The target was a WGR domain-containing protein from Candidatus Bandiella numerosa, and the sequence used may represent just one domain. Its binding site comprised a face of β-strands and the adjoining loops. The binder was a nanobody, numbered here sequentially along its chain. All structures and outcomes below came from computation, not measurement.

Target sequence: MTNSLKYKAKYSSALPVIQSHLWKRYYFESKDRYYIVILQQDLFHEWSIIKCYGGKDNKLGNLIIQSCDSYDEAINEIEEIKKTRKAHKYVLKYRK

Starting nanobody: QVQLVESGGGLVQTGDSLRLSCAASGRTSDIYMMGWFRQAPGKERELVAAIYWSSGTTYYADFAKGRFTISRDNAKNMLYLRMSSLKPEDTAVYYCAAEVVIRSPEPPGLVTYWGQGTQVTVSS

Co-folded model of the target and the binder:
């Protein structure tokens, strides 16, 4: 699935509320690789998980954006990502 | 840093068309998406249209469908909004926004930059 085709199926007279205090950023790394996970609202104020990862020597890493239907769904996905990164020997170096 | 400068606003009459431009400068290589927002006096800022920078895929608020067209020129780092069949309720300050991936040096994240806005006033 390509993240470039993200459309909002329904748009009412108002956007969801911005809750910037709930936005999170995680930086995971292993010996020679990085994995960045960003939880924030996008320009549509919808919850999104942005994943940027690759080799530390290569700035042309992968970028995946996952739209989420709710904050709770996004948090559940984040917890699964944390488990997966830990299982793959990544260490959380920075959290905001 | 990314700087955004809007232009093309003004005073027009009901039924007129207007084209807004937004020039992006600075560290523009990691722009993920850009969009137009508007804010009328006493109202909340609302999305008008947005475009994913690489793919060119677009999204429009319901009130804009059929009347407004967003477009971009990646080579010139320009974002455009063509507005037609303008109505008095379209009167607002129009803002350009860019969502940029910040990857280095630290901290990583997505950051939204805003322009100063350009006034559009539609008289009857």
């Amino acid at each position: 699935m390509t993240n470039s085709l993200k459309y909002k199926a329904k748009y009412s007279s108002a956007l969801p509320v911005i809750q910037s205090h709930l936005w999170k950023r995680y930086y995971f790394e292993s010996k020679d690789r990085y994995y960045i996970v960003i939880l924030q609202q996008d320009l549509f104020h919808e919850w999104s998980i942005i994943k940027c990862y690759g080799g530390k020597d290569n700035k042309l890493g992968n970028l995946i954006i996952q739209s989420c239907d709710s904050y709770d769904e996004a948090i559940n996905e984040i917890e699964e990502i944390k488990k997966t990164r830990k299982a793959h020997k990544y260490v959380l170096k920075y959290r905001k | 840093q990314v700087q955004l400068v809007e232009s093309g606003g003004g005073l027009v009459q009901t039924g007129d068309s207007l084209r807004l431009s937004c020039a992006a400068s600075g560290r523009t290589s990691d722009i993920y998406m850009m969009g137009w927002f508007r804010q009328a006096p006493g109202k909340e800022r609302e999305l008008v249209a947005a475009i994913y920078w690489s793919s060119g895929t677009t999204y429009y608020a319901d009130f804009a469908k059929g009347r407004f067209t967003i477009s971009r020129d990646n080579a010139k780092n320009m974002l455009y909004l063509r507005m037609s069949s303008l109505k008095p309720e379209d009167t607002a300050v129009y803002y350009c926004a860019a969502e940029v991936v910040i990857r280095s040096p630290e901290p990583p994240g997505l950051v939204t930059y805003w322009g100063q806005g350009t006034q559009v006033t539609v008289s009857s």

In the starting design, the first lead, binder residues from CDR1, CDR2 and the framework gathered around the target's Leu43 and Phe44. CDR3 lay across the strands, reaching the target's Arg25, Ile36, Gln40 and Ile50.

## Mutant 1: position 52

Phenylalanine in place of Tyr52, in CDR2, was predicted to be neutral. The tyrosine had packed against the target's Phe44. Phenylalanine kept the ring without its hydroxyl, but the mutant could not be docked reliably and was not retained.

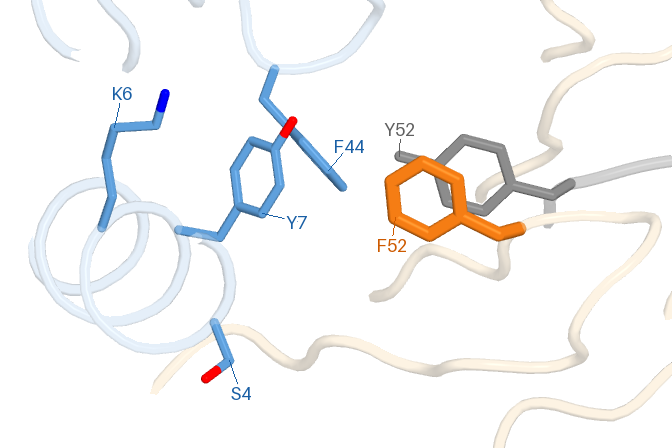
Phenylalanine (orange) in place of Tyr52 (gray), with the target's Lys6, Tyr7 and Phe44 (blue). In every panel, a dashed line is a polar contact in that particular model; the description keeps to bonds found in a majority of the models.

## Mutant 2: position 52

Methionine in place of Tyr52 ranked level with the current lead. A flexible, nonpolar chain replaced the ring that had met the target's Phe44, but its contacts were uncertain because no dependable pose emerged.

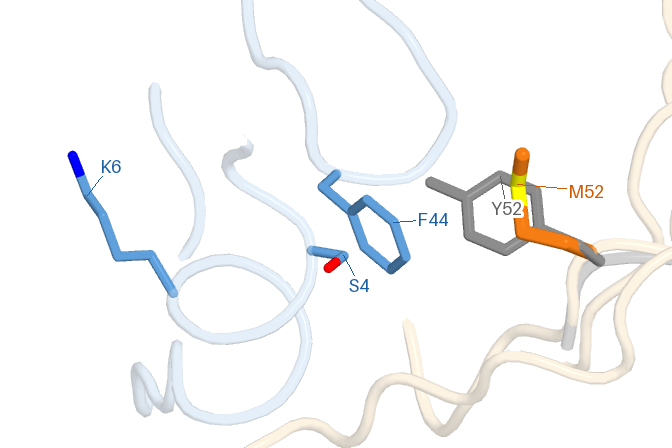
Methionine in place of Tyr52, with the target's Ser4, Lys6 and Phe44.

## Mutant 3: position 35

Serine in place of Gly35, in CDR1, was inferior by the score. The glycine had grazed the target's Leu43. A polar group may have suited that hydrophobic neighbor poorly, although the mutant's pose was too uncertain to tell.

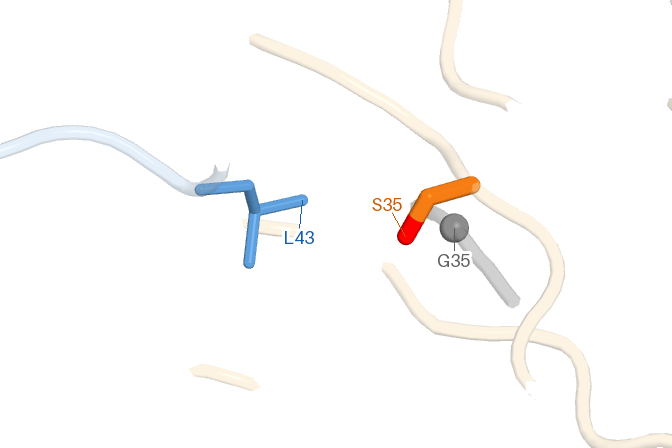
Serine in place of Gly35, with the target's Leu43.

## Mutant 4: position 52

Arginine in place of Tyr52 left the ranking essentially unchanged. The binder shifted, and position 52 traded packing on the target's Phe44 for glancing contact with Lys6 and Tyr7. Three neutral replacements suggested that the tyrosine contributed little in the starting design, which remained the lead.

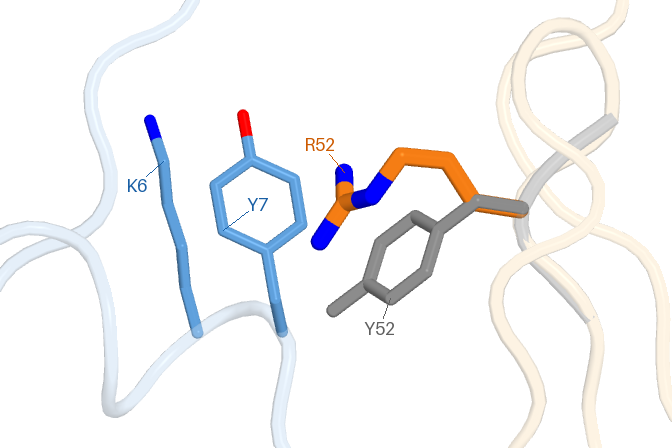
Arginine in place of Tyr52, with the target's Lys6 and Tyr7 and the old binder superimposed on the new pose.

## Mutant 5: position 110

Phenylalanine in place of Leu110, in CDR3, was predicted to be neutral. It kept leucine's packing on the target's Gln40 and Ile50, added Asp42, Ser48 and Ile65, and formed a backbone hydrogen bond to Gln40. The binder's Pro108, however, lost the target's Tyr27. The larger ring fitted without advantage and was set aside.

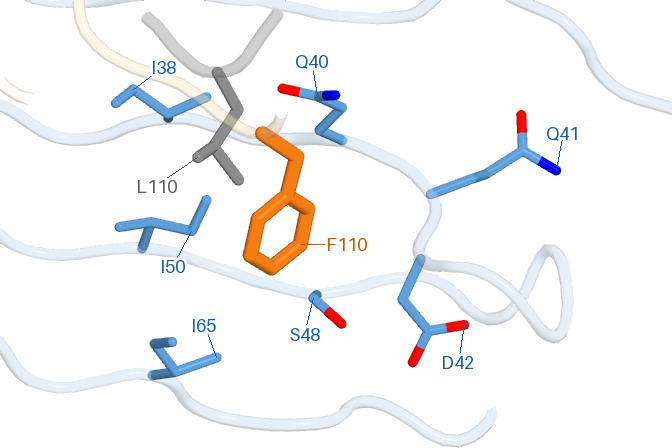
Phenylalanine in place of Leu110, with the target's Gln40, Asp42, Ser48, Ile50 and Ile65.

## Mutant 6: positions 59 and 101

Glycine in place of Tyr59 (CDR2), together with alanine in place of Val101 (CDR3), ranked far higher. Tyr59 had packed on the target's Phe44, which glycine only brushed. Val101 had skimmed the target's Cys52, whereas alanine packed on its Leu63. The pose shifted, bringing the binder's Arg103 onto that leucine and Pro108 onto that cysteine.

Smaller side chains may have let the binder settle better, but neither replacement could be credited alone. This mutant became the current lead.

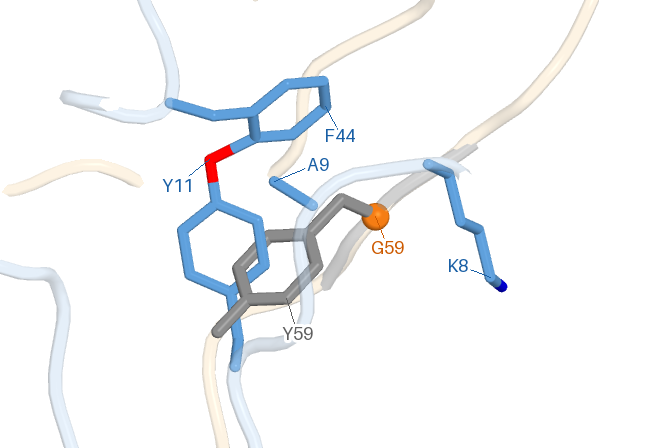
Glycine in place of Tyr59, with the target's Tyr11 and Phe44 and the old binder superimposed on the new pose.

## Mutant 7: position 109

Phenylalanine in place of Gly109, in CDR3, was predicted to be strongly deleterious. Glycine had lightly touched the target's Arg25, Ile38 and Gln40. The ring packed on the target's Ile38, Ile50 and Cys52, but the binder moved and its Pro108 lost a backbone hydrogen bond to Arg25. The new packing apparently disturbed the loop's fit.

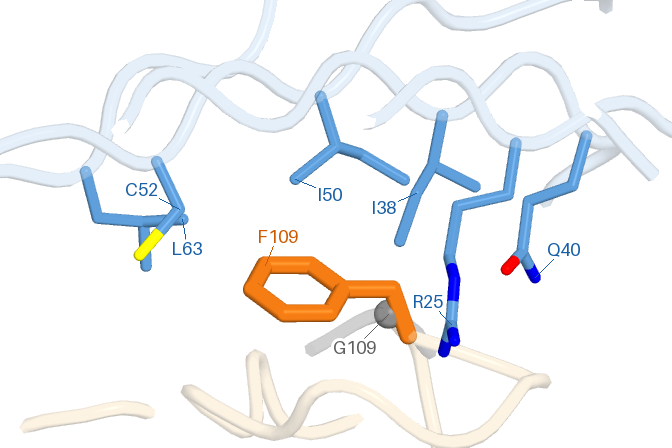
Phenylalanine in place of Gly109, with the target's Arg25, Ile38, Ile50 and Cys52.

## Mutant 8: positions 97 and 109

Tyrosine in place of Ala97, with valine in place of Gly109, ranked far lower. Both small CDR3 residues had made only faint contact, Ala97 with the target's Leu43 and Gly109 with its strands. No reliable pose resulted, and added bulk at either position could have been responsible.

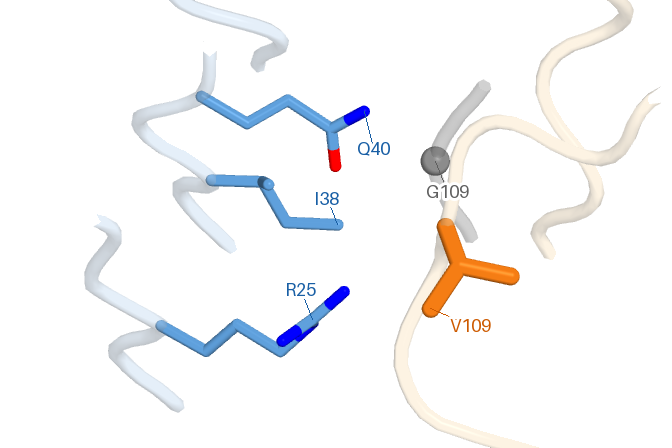
Valine in place of Gly109, with the target's Arg25, Ile38 and Gln40.

## Mutant 9: position 109

Glutamate in place of Gly109 was greatly inferior by the score. It formed a salt bridge with the target's Arg25, which glycine had merely grazed, yet the pose shifted and the binder's Pro108 again lost its backbone bond to that arginine. Complementary charge did not appear to compensate.

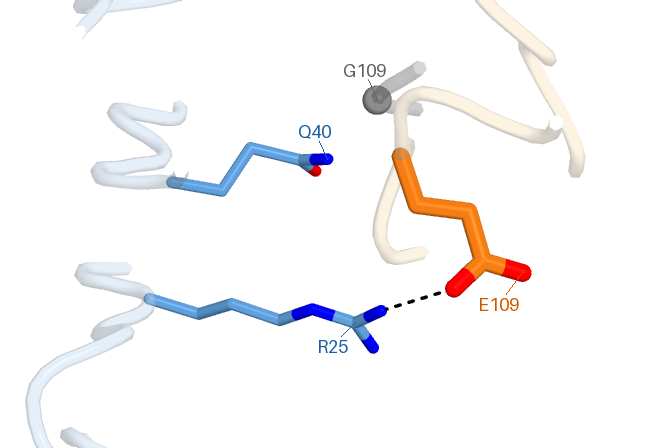
Glutamate in place of Gly109, with the target's Arg25 and Gln40.

## Mutant 10: position 110

Serine in place of Leu110 ranked much lower. In the current lead, leucine packed on the target's Gln40, Asp42 and Ile50 and bonded to Gln40 through its backbone. Serine offered only a hydrogen bond to Gln40, and the displaced Pro108 left the target's Ile38 and Cys52. Leucine's nonpolar bulk probably steadied the loop.

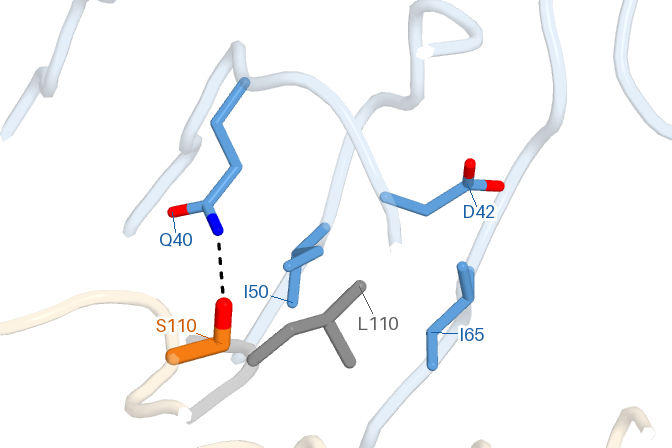
Serine in place of Leu110, with the target's Gln40, Asp42 and Ile50.

## Mutant 11: position 99

Glycine in place of Glu99, in CDR3, was predicted to be highly deleterious. Glutamate had packed on the target's Asp42 and Leu43 and hydrogen-bonded to the Leu43 backbone; glycine scarcely reached that leucine. The binder's Tyr32 took over similar contacts in a shifted pose, apparently an inadequate substitute.

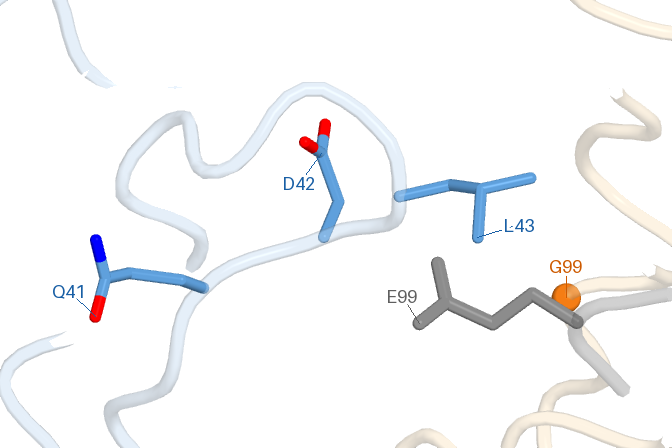
Glycine in place of Glu99, with the target's Asp42 and Leu43.

## Mutant 12: position 110

With proline in place of Leu110, the design ranked far lower. The binder shifted, and position 110 held no consistent contact with the target. Proline lacks an amide hydrogen and restricts the backbone, which may explain the lost bond to the target's Gln40.

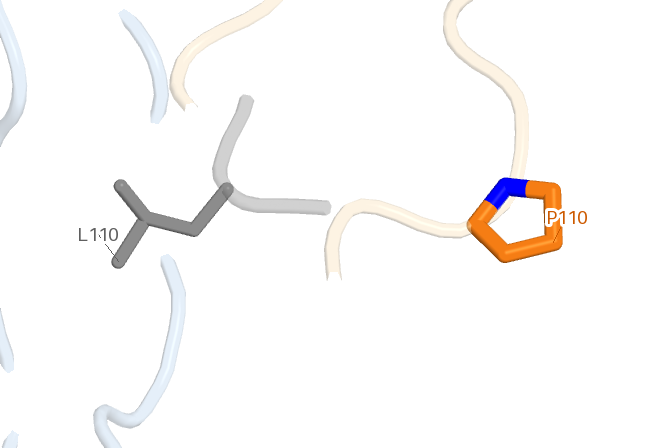
Proline in place of Leu110, with the old binder superimposed on the new pose.

## Mutant 13: positions 52 and 110

Glutamate in place of Tyr52, combined with aspartate in place of Leu110, was far inferior by the score. Both original residues had contacted the target's Asp42, the tyrosine by a hydrogen bond. Charge repulsion was therefore plausible, but the pose was unreliable and the two effects could not be separated.

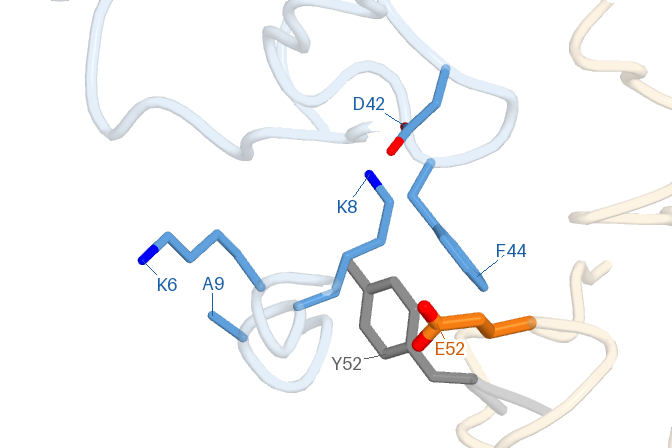
Glutamate in place of Tyr52, with the target's Lys8, Asp42 and Phe44.

## Mutant 14: position 110

Tyrosine in place of Leu110 ranked alongside the current lead. It preserved leucine's packing and backbone bond to the target's Gln40, while reaching Gln41 and hydrogen-bonding to Ser48. As with phenylalanine, extra contacts brought no gain, and leucine stayed.

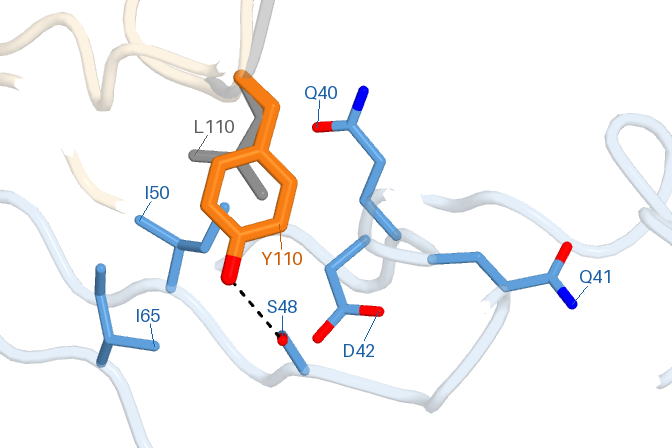
Tyrosine in place of Leu110, with the target's Gln40, Gln41, Ser48 and Ile50.

## Mutant 15: position 33

Arginine in place of Met33, in CDR1, was predicted to be beneficial. Methionine had packed on the target's Asp42, Leu43 and Phe44. Arginine still packed on Phe44 and formed a salt bridge with Asp42. As the pose shifted, the binder's Tyr52 lost both of those partners and its Glu99 sat close to the like-charged Asp42. The salt bridge probably outweighed these costs, and the mutant became the current lead.

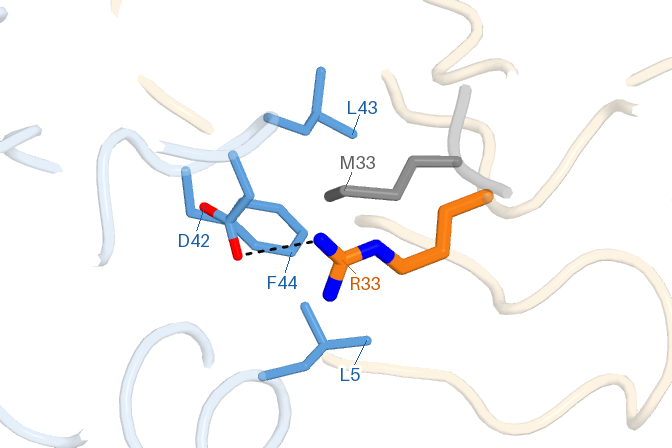
Arginine in place of Met33, with the target's Asp42, Leu43 and Phe44.

## Mutant 16: position 110

Isoleucine in place of Leu110 ranked much lower. Leucine had covered the target's Gln40, Asp42, Ile50 and Ile65, but its isomer gave no trustworthy pose. Since both aromatic residues had been tolerated in earlier leads, branching next to the backbone was a possible cause.

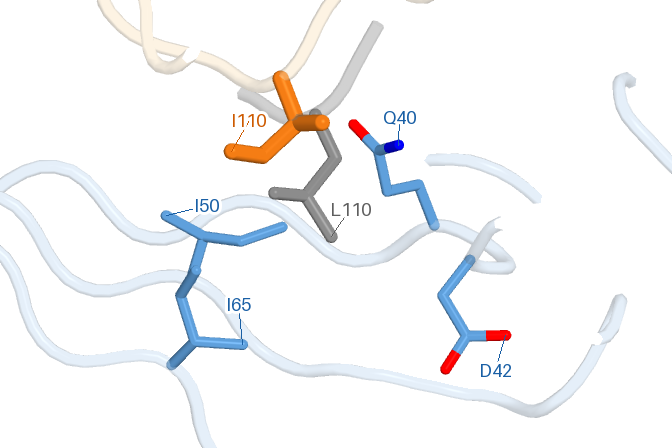
Isoleucine in place of Leu110, with the target's Gln40, Asp42, Ile50 and Ile65.

## Mutant 17: position 109

Glutamine in place of Gly109 was predicted to be strongly deleterious. Like glycine, it only brushed the target's Gln40 and Ile50, but the binder moved and Pro108 lost its bond to the target's Arg25. Aromatic, charged and neutral polar side chains had all broken this bond, suggesting a need for glycine's small size or backbone freedom.

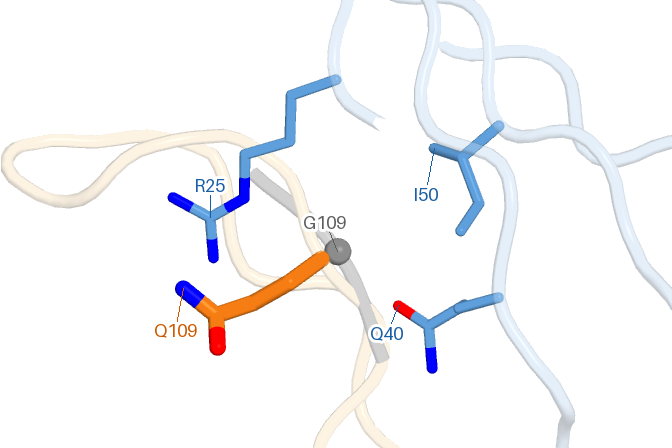
Glutamine in place of Gly109, with the target's Arg25, Gln40 and Ile50.

## Mutant 18: position 108

Glutamate in place of Pro108, in CDR3, was superior by the score. It kept the backbone bond to the target's Arg25, formed no salt bridge, and gave up proline's packing on Ile36, Ile38 and Cys52. The local contacts thus did not explain the gain.

The benefit may have arisen in CDR2, where Tyr52 and Ser55 now engaged the target's Tyr7, and Tyr52 bonded to the backbone of the target's Lys8. This mutant became the current lead.

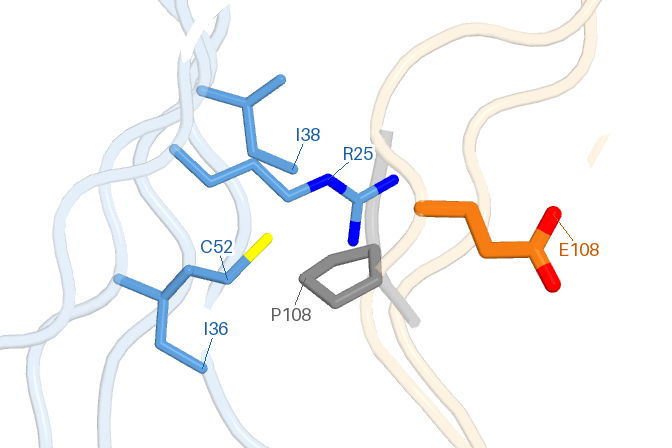
Glutamate in place of Pro108, with the target's Arg25, Ile36, Ile38 and Cys52.

## Mutant 19: positions 32 and 109

Tryptophan in place of Tyr32 (CDR1), together with tyrosine in place of Gly109, ranked far lower. Tyr32 had packed on the target's Ile65, and Gly109 had skimmed its strands. No dependable pose emerged. The result matched earlier losses of Gly109, leaving the tryptophan's effect unknown.

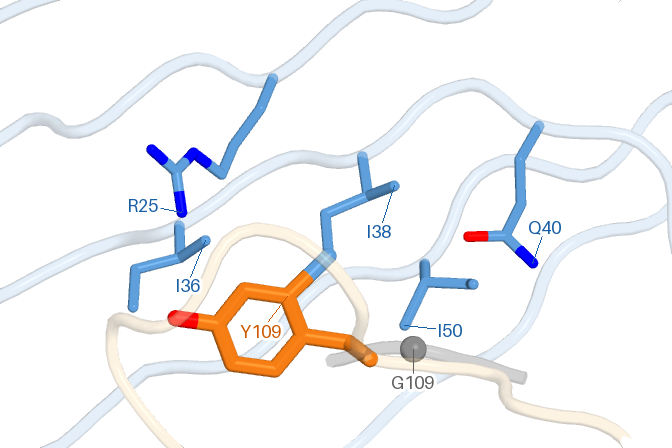
Tyrosine in place of Gly109, with the target's Arg25, Ile38, Gln40 and Ile50.

## The final design

Mutant 18 was the best overall. Carrying Arg33, Gly59, Ala101 and Glu108, it ranked far higher than the starting nanobody, and its interface was predicted with confidence.

Final sequence: QVQLVESGGGLVQTGDSLRLSCAASGRTSDIYRMGWFRQAPGKERELVAAIYWSSGTTGYADFAKGRFTISRDNAKNMLYLRMSSLKPEDTAVYYCAAEVAIRSPEPEGLVTYWGQGTQVTVSS

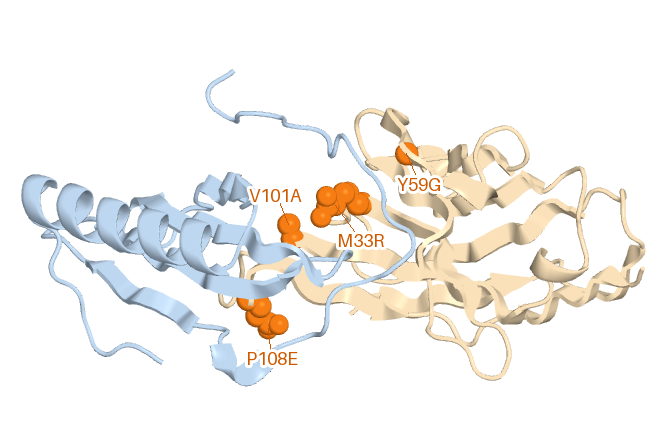
The final complex, with the target pale blue, the binder pale orange and side chains that differ from the start as orange spheres.

## What the target asked of a binder

On the strands, the predictions favored a CDR3 whose backbone bonded to the target's Arg25 and Gln40. This went with glycine at binder position 109 and leucine or an aromatic residue at 110. Glutamate was preferred to proline at 108, and the small pair Gly59 and Ala101 was favored as a combination.

Around the target's Asp42, Leu43 and Phe44, the predictions favored arginine at binder position 33 for its charge and Glu99 for its bond to the target backbone. The binder's Phe37, Leu47 and Ala50 supplied hydrophobic cover, and its CDR2 met the target's Tyr7.

The changes to avoid were any side chain tried at 109, serine, proline or isoleucine at 110, glycine at 99 and serine at 35. Extra contacts did not help when they came at the expense of the backbone bonds that appeared to hold CDR3 in place.